# Designing a nanobody against a glycosyltransferase domain

The target is a glycosyltransferase subfamily 4-like N-terminal domain-containing protein from Bacteroidota, and the sequence used here may be just one domain of it. The site combines helical residues with neighbouring strands and loops, and it offers nonpolar, polar and charged side chains.

Target sequence: MNILITNIIIDNNSGTEMYVIELAIELKKRGHSVEVFTLNIGKSADLLRSHDINIVNRLKSLKKKPDIIHAHHNIVTALAANYFRNTPIVFFCT

Starting nanobody (VHH): EVQLQASGGGFVQPGGSLRLSCAASGAISSTASVGWFRQAPGKEREFVSAIDRPGRETHYYADSVKGRFTISRDNSKNTVYLQMNSLRAEDTATYYCAWADYRGGGRFYGYWGQGTQVTVSS

Predicted structure:
């Protein structure tokens, strides 16, 4: 399954950022194709890349069309939802 | 339908300050988030700052503006502000505010305002 995870910032090791990073790694271990979209790519992104998980700050840079969006934060998710109009979204209020 | 009006741009020297406003007309959900984005000539639109929905005090900044820009909200005026201090030439861009809300059932509502020009030059 092609999964897109959205989070507003991936910069340092805040609680939500670490949750997103750990979730992405676990989903990849379970055999999914995982990519992350964020509005600010920072140092914490190195952990995603070390697990071969693509992280982008532009939706046109995604390698695959997602089957589902696992979403955090309104603004970043609205951008993804408008770009992938037919992709289902599961939104998590954290 | 909600309309967004971004304003407060202008010409300023390096080191100067400007305050941008994003005012919404029409009904605004108490769960909406607001973001500021900018686009310089020849570049793609980039994130600047965002404020989470009312009742959450989380503010977000791009690294390039952190410490110089401050986002705030005045709920009584239905307006979000971006205070820009210590401006640099690389801050020159058209600044846009955007508005987003989750309404359930997998539906997001997003609105963009017209931009306001900020020019930082000697």
């Amino acid at each position: 399954m092609n999964i897109l995870i959205t989070n507003i910032i991936i910069d340092n090791n805040s609680g939500t950022e670490m949750y997103v990073i750990e979730l992405a790694i676990e989903l990849k271990k379970r055999g999914h194709s995982v990519e992350v979209f964020t509005l600010n790519i920072g140092k914490s992104a190195d952990l995603l890349r070390s697990h071969d998980i693509n992280i982008v700050n532009r939706l046109k840079s995604l390698k695959k069309k997602p089957d589902i969006i696992h979403a955090h934060h309104n603004i970043v998710t609205a951008l993804a939802a408008n770009y992938f109009r037919n992709t289902p979204i599961v939104f998590f209020c954290t | 339908e909600v309309q967004l009006q971004a304003s407060g741009g202008g010409f300023v020297q390096p080191g100067g300050s400007l305050r941008l406003s994003c005012a919404a007309s029409g009904a605004i959900s108490s769960t909406a988030s607001v973001g500021w984005f900018r686009q310089a000539p020849g570049k793609e639109r980039e994130f600047v700052s965002a404020i989470d929905r009312p009742g959450r005090e989380t503010h977000y900044y791009a690294d390039s503006v952190k410490g110089r820009f401050t986002i705030s909200r005045d709920n009584s005026k239905n307006t979000v502000y971006l205070q820009m201090n210590s401006l640099r030439a690389e801050d020159t861009a058209t600044y846009y505010c955007a508005w987003a809300d989750y309404r359930g059932g997998g539906r997001f509502y997003g609105y963009w305002g017209q931009g306001t020009q900020v020019t930082v030059s000697s």

Residues are numbered sequentially along each chain, not by an antibody scheme. All structures and effects come from comparing computed models, and none is measured.

At the start, the binder's framework residues F37, F47, Y60 and W112 cover a nonpolar surface made of target I8, I9, L39, I75 and L79. Binder E44 forms salt bridges with target R58 and K60, and binder K66 pairs with target D11. The binder's CDR loops reach target N74, I75, F91, T94 and their neighbours.

Every edit is to the binder. Each candidate is built on and compared with the reference, the best design so far.

## 1. A98P, D101I and G106T

The predicted effect of these CDR3 edits is strongly negative. In the reference, the three residues only graze target I75, N74 and I89, respectively. The candidate has no reliable pose, so its contacts cannot be read. Proline removes a backbone hydrogen-bond donor and threonine restricts a formerly flexible position, so a change in loop shape is one possible cause.

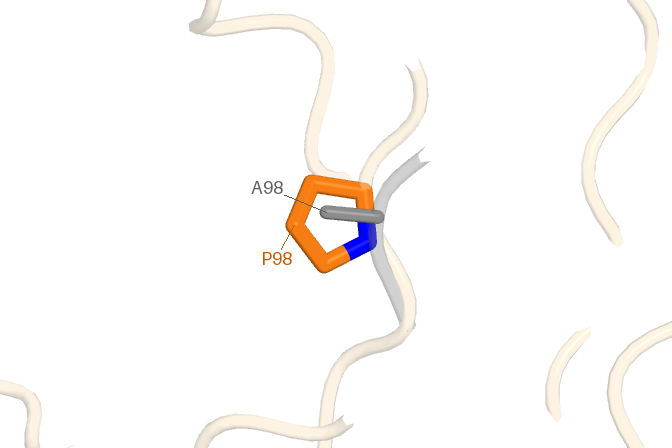
A98P is laid onto the earlier design's pose, with no target residue near enough to draw; close-ups show old side chains in gray, new ones in orange and target residues in blue. In every panel, a dashed line is a polar contact in that particular model; the description keeps to bonds found in a majority of the models.

## 2. R56S and A100Y

This pair is predicted to be very harmful. Binder R56, in CDR2, hydrogen-bonds to the backbone of target T94, while A100, in CDR3, rests against target N74 and I75. Serine has far less reach than arginine, and a tyrosine ring needs much more room than a methyl group. Either could explain why the candidate finds no dependable placement.

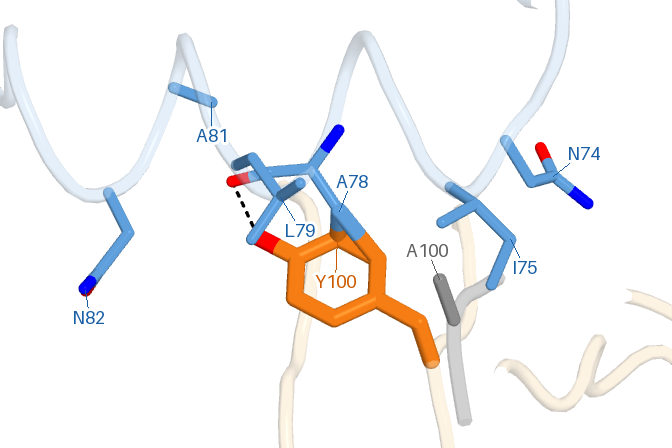
A100Y is shown with target N74, I75, A78, L79, A81 and N82.

## 3. T31R and G106Y

Together these edits have a negative predicted effect. Binder T31, in CDR1, brushes target N74, and G106 brushes target I89. Neither larger replacement makes a lasting contact, and binder F37 loses its packing against target L39. The added bulk appears to gain nothing while disturbing the framework's fit.

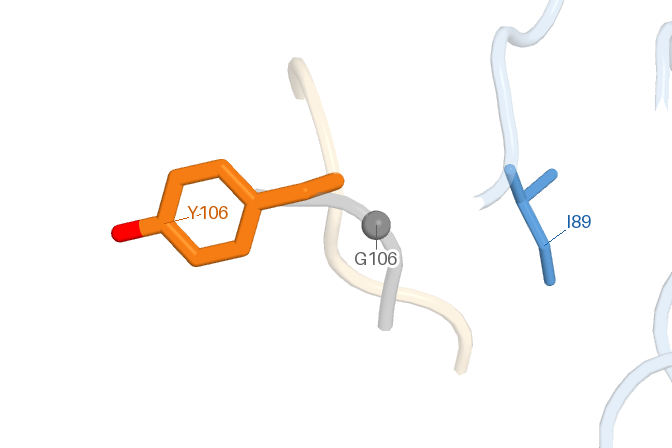
G106Y is shown beside target I89.

## 4. V34P and F108M

The candidate's predicted effect is positive, and it becomes the reference. In CDR3, M108 keeps the phenylalanine's contacts with target N74, T77, A78 and F91, but trades I89 for A81. A flexible methionine may follow this helical surface more closely than a rigid ring does.

In CDR1, P34 touches target I75 as lightly as valine does, and neighbouring binder S33 stops packing on I75. Proline could help by stiffening the loop, but the two edits cannot be credited separately.

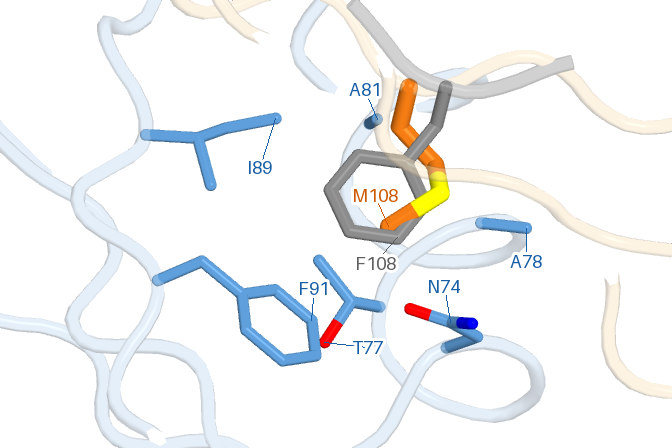
F108M is shown among target N74, T77, A78, A81, I89 and F91.

## 5. D52T and A100K

These edits are predicted to be highly harmful. Binder D52, in CDR2, packs against target H73 and N74 and hydrogen-bonds to the backbone of N74 and I75. A carboxylate is well suited to accepting backbone hydrogen bonds, an arrangement threonine may not reproduce. Lysine, meanwhile, puts a long charged chain where A100 meets target N74 and I75. No credible pose results.

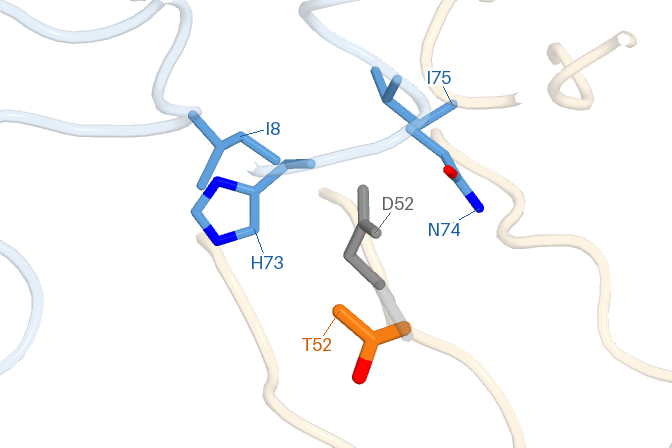
D52T is laid onto the earlier design's pose, with target I8, H73, N74 and I75.

## 6. R107L and G110Y

A large negative effect is predicted for this CDR3 pair. Binder R107 has no persistent contact, and G110 only skims target A78, yet the candidate's placement becomes uncertain. Such sparse contacts explain little. Glycine may be needed for the loop's turn, or simply to leave room beside the target helix.

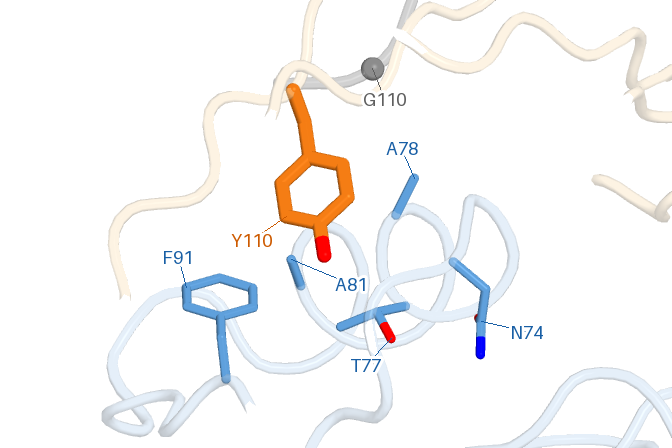
G110Y is shown with target N74, T77, A78, A81 and F91.

## 7. P34A and M108F

This combination is predicted to be harmful. Binder A34 grazes target I75 just as proline does, and the restored F108 touches the same target residues as methionine: N74, T77, A78, A81 and F91. The contacts therefore do not explain the loss. The result agrees with candidate 4 in favouring P34 with M108, again without separating them.

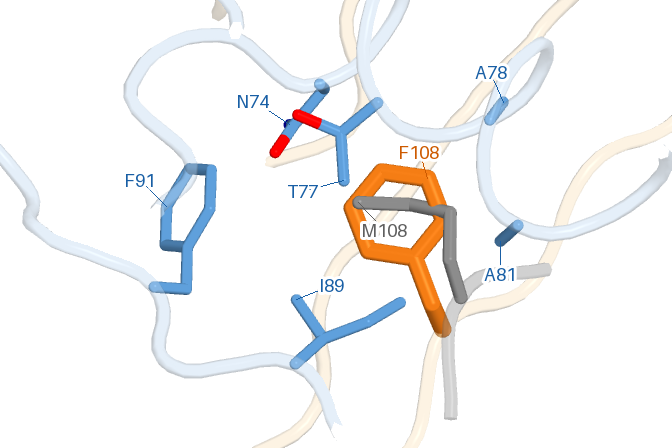
M108F is shown among target N74, T77, A78, A81, I89 and F91.

## 8. R53G and G105R

These edits are predicted to be helpful, and both pass into the reference. In CDR2, R53 lies loosely against target H73, F91, C93 and T94, whereas glycine retains only a light touch on H73. Position 105, in CDR3, makes no steady contact before or after.

The gains appear elsewhere. Binder D52 adds a hydrogen bond to target N74, the backbone of binder Y102 bonds to the same asparagine, and binder P54 packs against target T94. Removing a bulky, poorly engaged arginine may let the loops settle closer, although G105R could contribute indirectly.

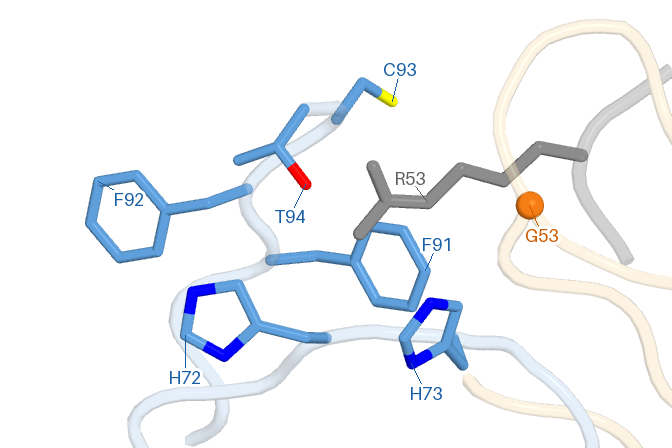
R53G is shown with target H72, H73, F91, F92, C93 and T94.

## 9. D101F and Y102E

Here the predicted effect is strongly negative. Binder Y102 packs against target F91 and bonds through its backbone to target N74. Glutamate gives up both interactions, instead packing against and hydrogen-bonding to target H73. F101 loses the aspartate's faint contact with target N74.

Binder A50 and D52 now pack on target I8, and binder S33 bonds to the backbone of target I75. However, S33 loses its bond to target N74, and D52 loses both its bond to that residue's backbone and its packing on H73. The new contacts seem a poor exchange for those around N74.

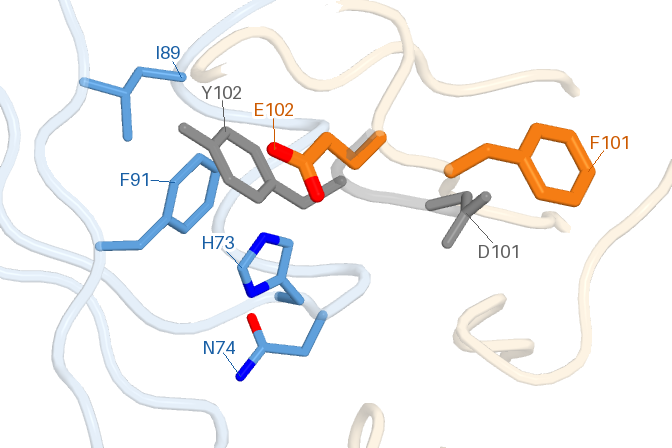
Y102E and D101F are shown with target H73, N74, I89 and F91.

## 10. G35S and A100V

The pair is predicted to be very harmful. In CDR1, S35 loses the glycine's slight contact with target I75. V100 still packs on target N74 and I75 and adds a backbone hydrogen bond to N74, while binder S33 regains its packing on I75.

Elsewhere, binder F37 parts from target L39, binder P54 parts from target T94, and binder D52 loses a hydrogen bond to target N74. One reading is that the branched valine wedges the surfaces apart, though the serine may share the responsibility.

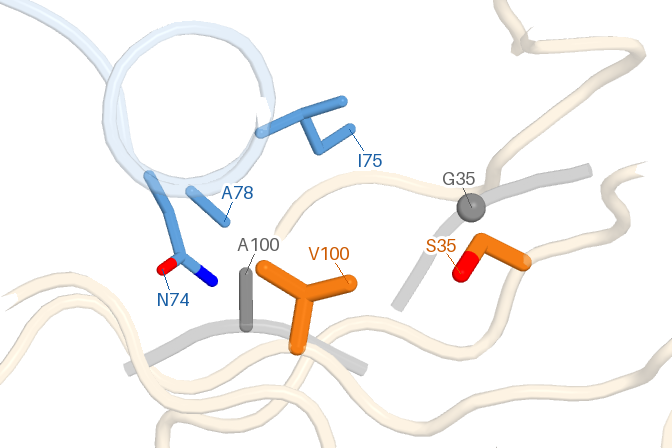
A100V and G35S are shown with target N74, I75 and A78.

## 11. G53R and D101V

For these edits, the predicted effect is large and negative. The restored R53 hydrogen-bonds to the backbone of target T94, where glycine only brushes H73. V101 loses the light contact with target N74.

Binder Y102 and M108 gain packing on target H73, but D52 loses it, and the bonds from binder S33 to target N74 and from D52 to the N74 backbone disappear. The same losses occur in candidate 9, which also replaces D101. This suggests that the aspartate supports the loop arrangement despite hardly touching the target.

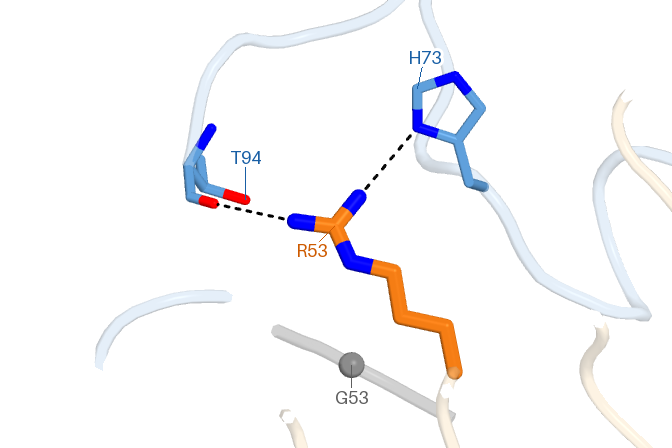
G53R is shown with target H73 and T94, the old binder laid onto the new pose.

## 12. G35S, R103L and Y109A

A positive effect is predicted, and this candidate becomes the reference. Binder S35 now packs against target I75, plausibly filling a small gap left by glycine. In CDR3, position 103 stays out of steady contact, and A109 skims target A78 as the tyrosine does. The gain comes even though binder D52 loses hydrogen bonds to target N74 and the I75 backbone.

G35S also appears in candidate 10, with the opposite outcome and no such packing. Its effect may depend on the accompanying edits, and the comparison adds to the suspicion of A100V.

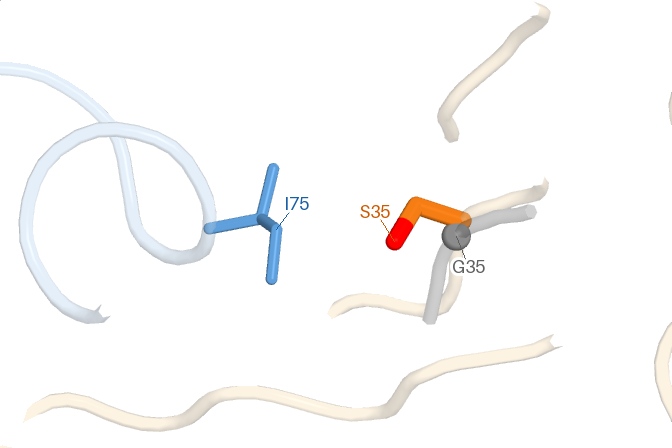
G35S is shown beside target I75.

## 13. S35D and P54L

These edits are predicted to be severely harmful, leaving no trustworthy pose. Aspartate brings a charge to where binder S35 meets nonpolar target I75, and burying a charge is usually costly. Leucine replaces the proline that packs on target T94 and may also loosen CDR2.

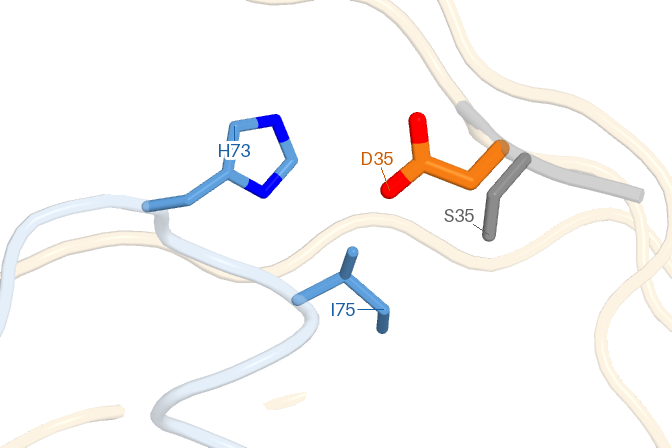
S35D is shown with target H73 and I75.

## 14. D52Y and A100V

The predicted effect is again strongly negative, and the binder has no well-defined position. Tyrosine replaces the compact D52 carboxylate, which lies against target H73 and bonds to the N74 backbone. Valine enlarges the side chain facing target N74 and I75. Both edits probably crowd the same short stretch of the target.

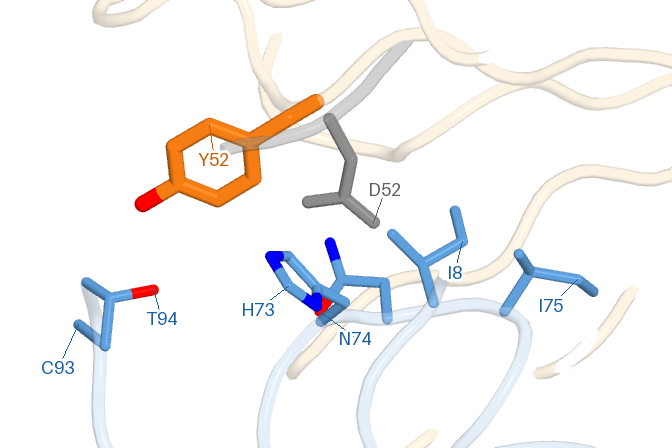
D52Y is laid onto the earlier design's pose, with target I8, H73, N74, I75, C93 and T94.

## 15. S33F and G53S

This candidate's edits are predicted to be very harmful. Binder S33 packs against and hydrogen-bonds to target N74, whereas phenylalanine is much larger and has no hydroxyl. Serine at position 53 adds a side chain near target H73 and limits backbone freedom. With no reliable pose, neither cause can be singled out.

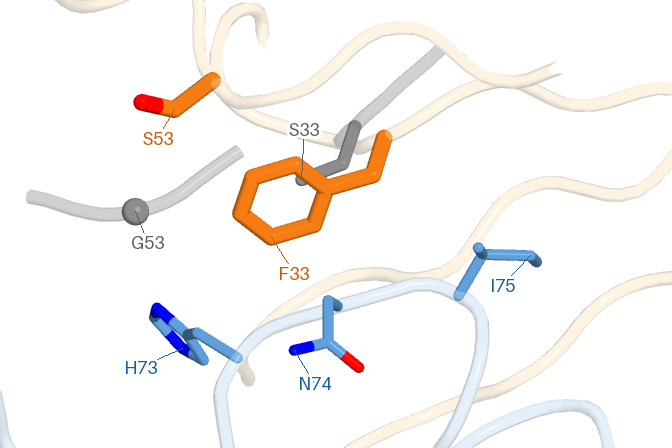
S33F and G53S are shown with target H73, N74 and I75.

## 16. S35R and R56N

A strongly negative effect is predicted, with no convincing pose. Binder R56 by now only grazes target N74, so shortening it sacrifices little direct contact. The likelier problem is a long, charged arginine where binder S35 fits against target I75. Together with candidate 13, this suggests that position 35 tolerates charge of either sign poorly.

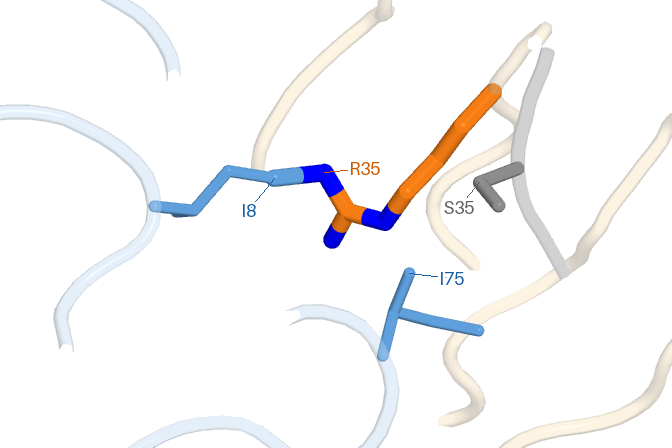
S35R is shown with target I8 and I75.

## The final design

The best design overall is candidate 12, which carries V34P, G35S, R53G, R103L, G105R, F108M and Y109A. It is predicted to be far better than the start, and its interface is modelled with confidence.

Final sequence: EVQLQASGGGFVQPGGSLRLSCAASGAISSTASPSWFRQAPGKEREFVSAIDGPGRETHYYADSVKGRFTISRDNSKNTVYLQMNSLRAEDTATYYCAWADYLGRGRMAGYWGQGTQVTVSS

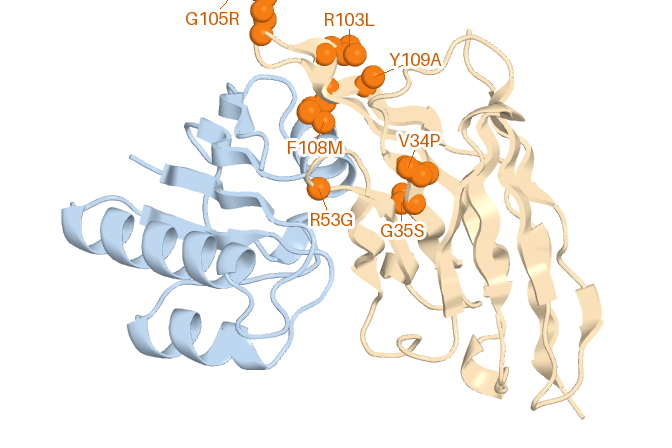
The whole final complex shows the target in pale blue, the binder in pale orange and the side chains that differ from the start as orange spheres.

## What this target wants from a binder

The predictions favour small, closely fitting side chains around target H73, N74 and I75. Binder S33, D52 and the Y102 backbone supply hydrogen bonds to N74, while S35 and A100 pack against I75. Beside this core, they favour an aromatic Y102 against target F91 and a flexible, nonpolar M108 along the helix, paired with P34. In CDR2, the preferred design has glycine at position 53 and P54 against target T94.

The framework provides the rest of the modelled interface. Aromatic F37, F47, Y60 and W112 cover the target's nonpolar patch, Y60 bonds to target H73, and D63 bonds to target N40 despite lying near the like-charged D11. Binder E44 and K66 complement the target's charges. No candidate edits these positions, so their importance is inferred from contacts alone.

The predictions disfavour added bulk at binder positions 33, 53 and 100, charge at 35, and replacement of D52 or Y102. Weakly contacting residues such as D101, G106 and G110 also call for caution, since they may shape the loop. Because every candidate combines edits, these preferences are patterns across candidates rather than isolated effects.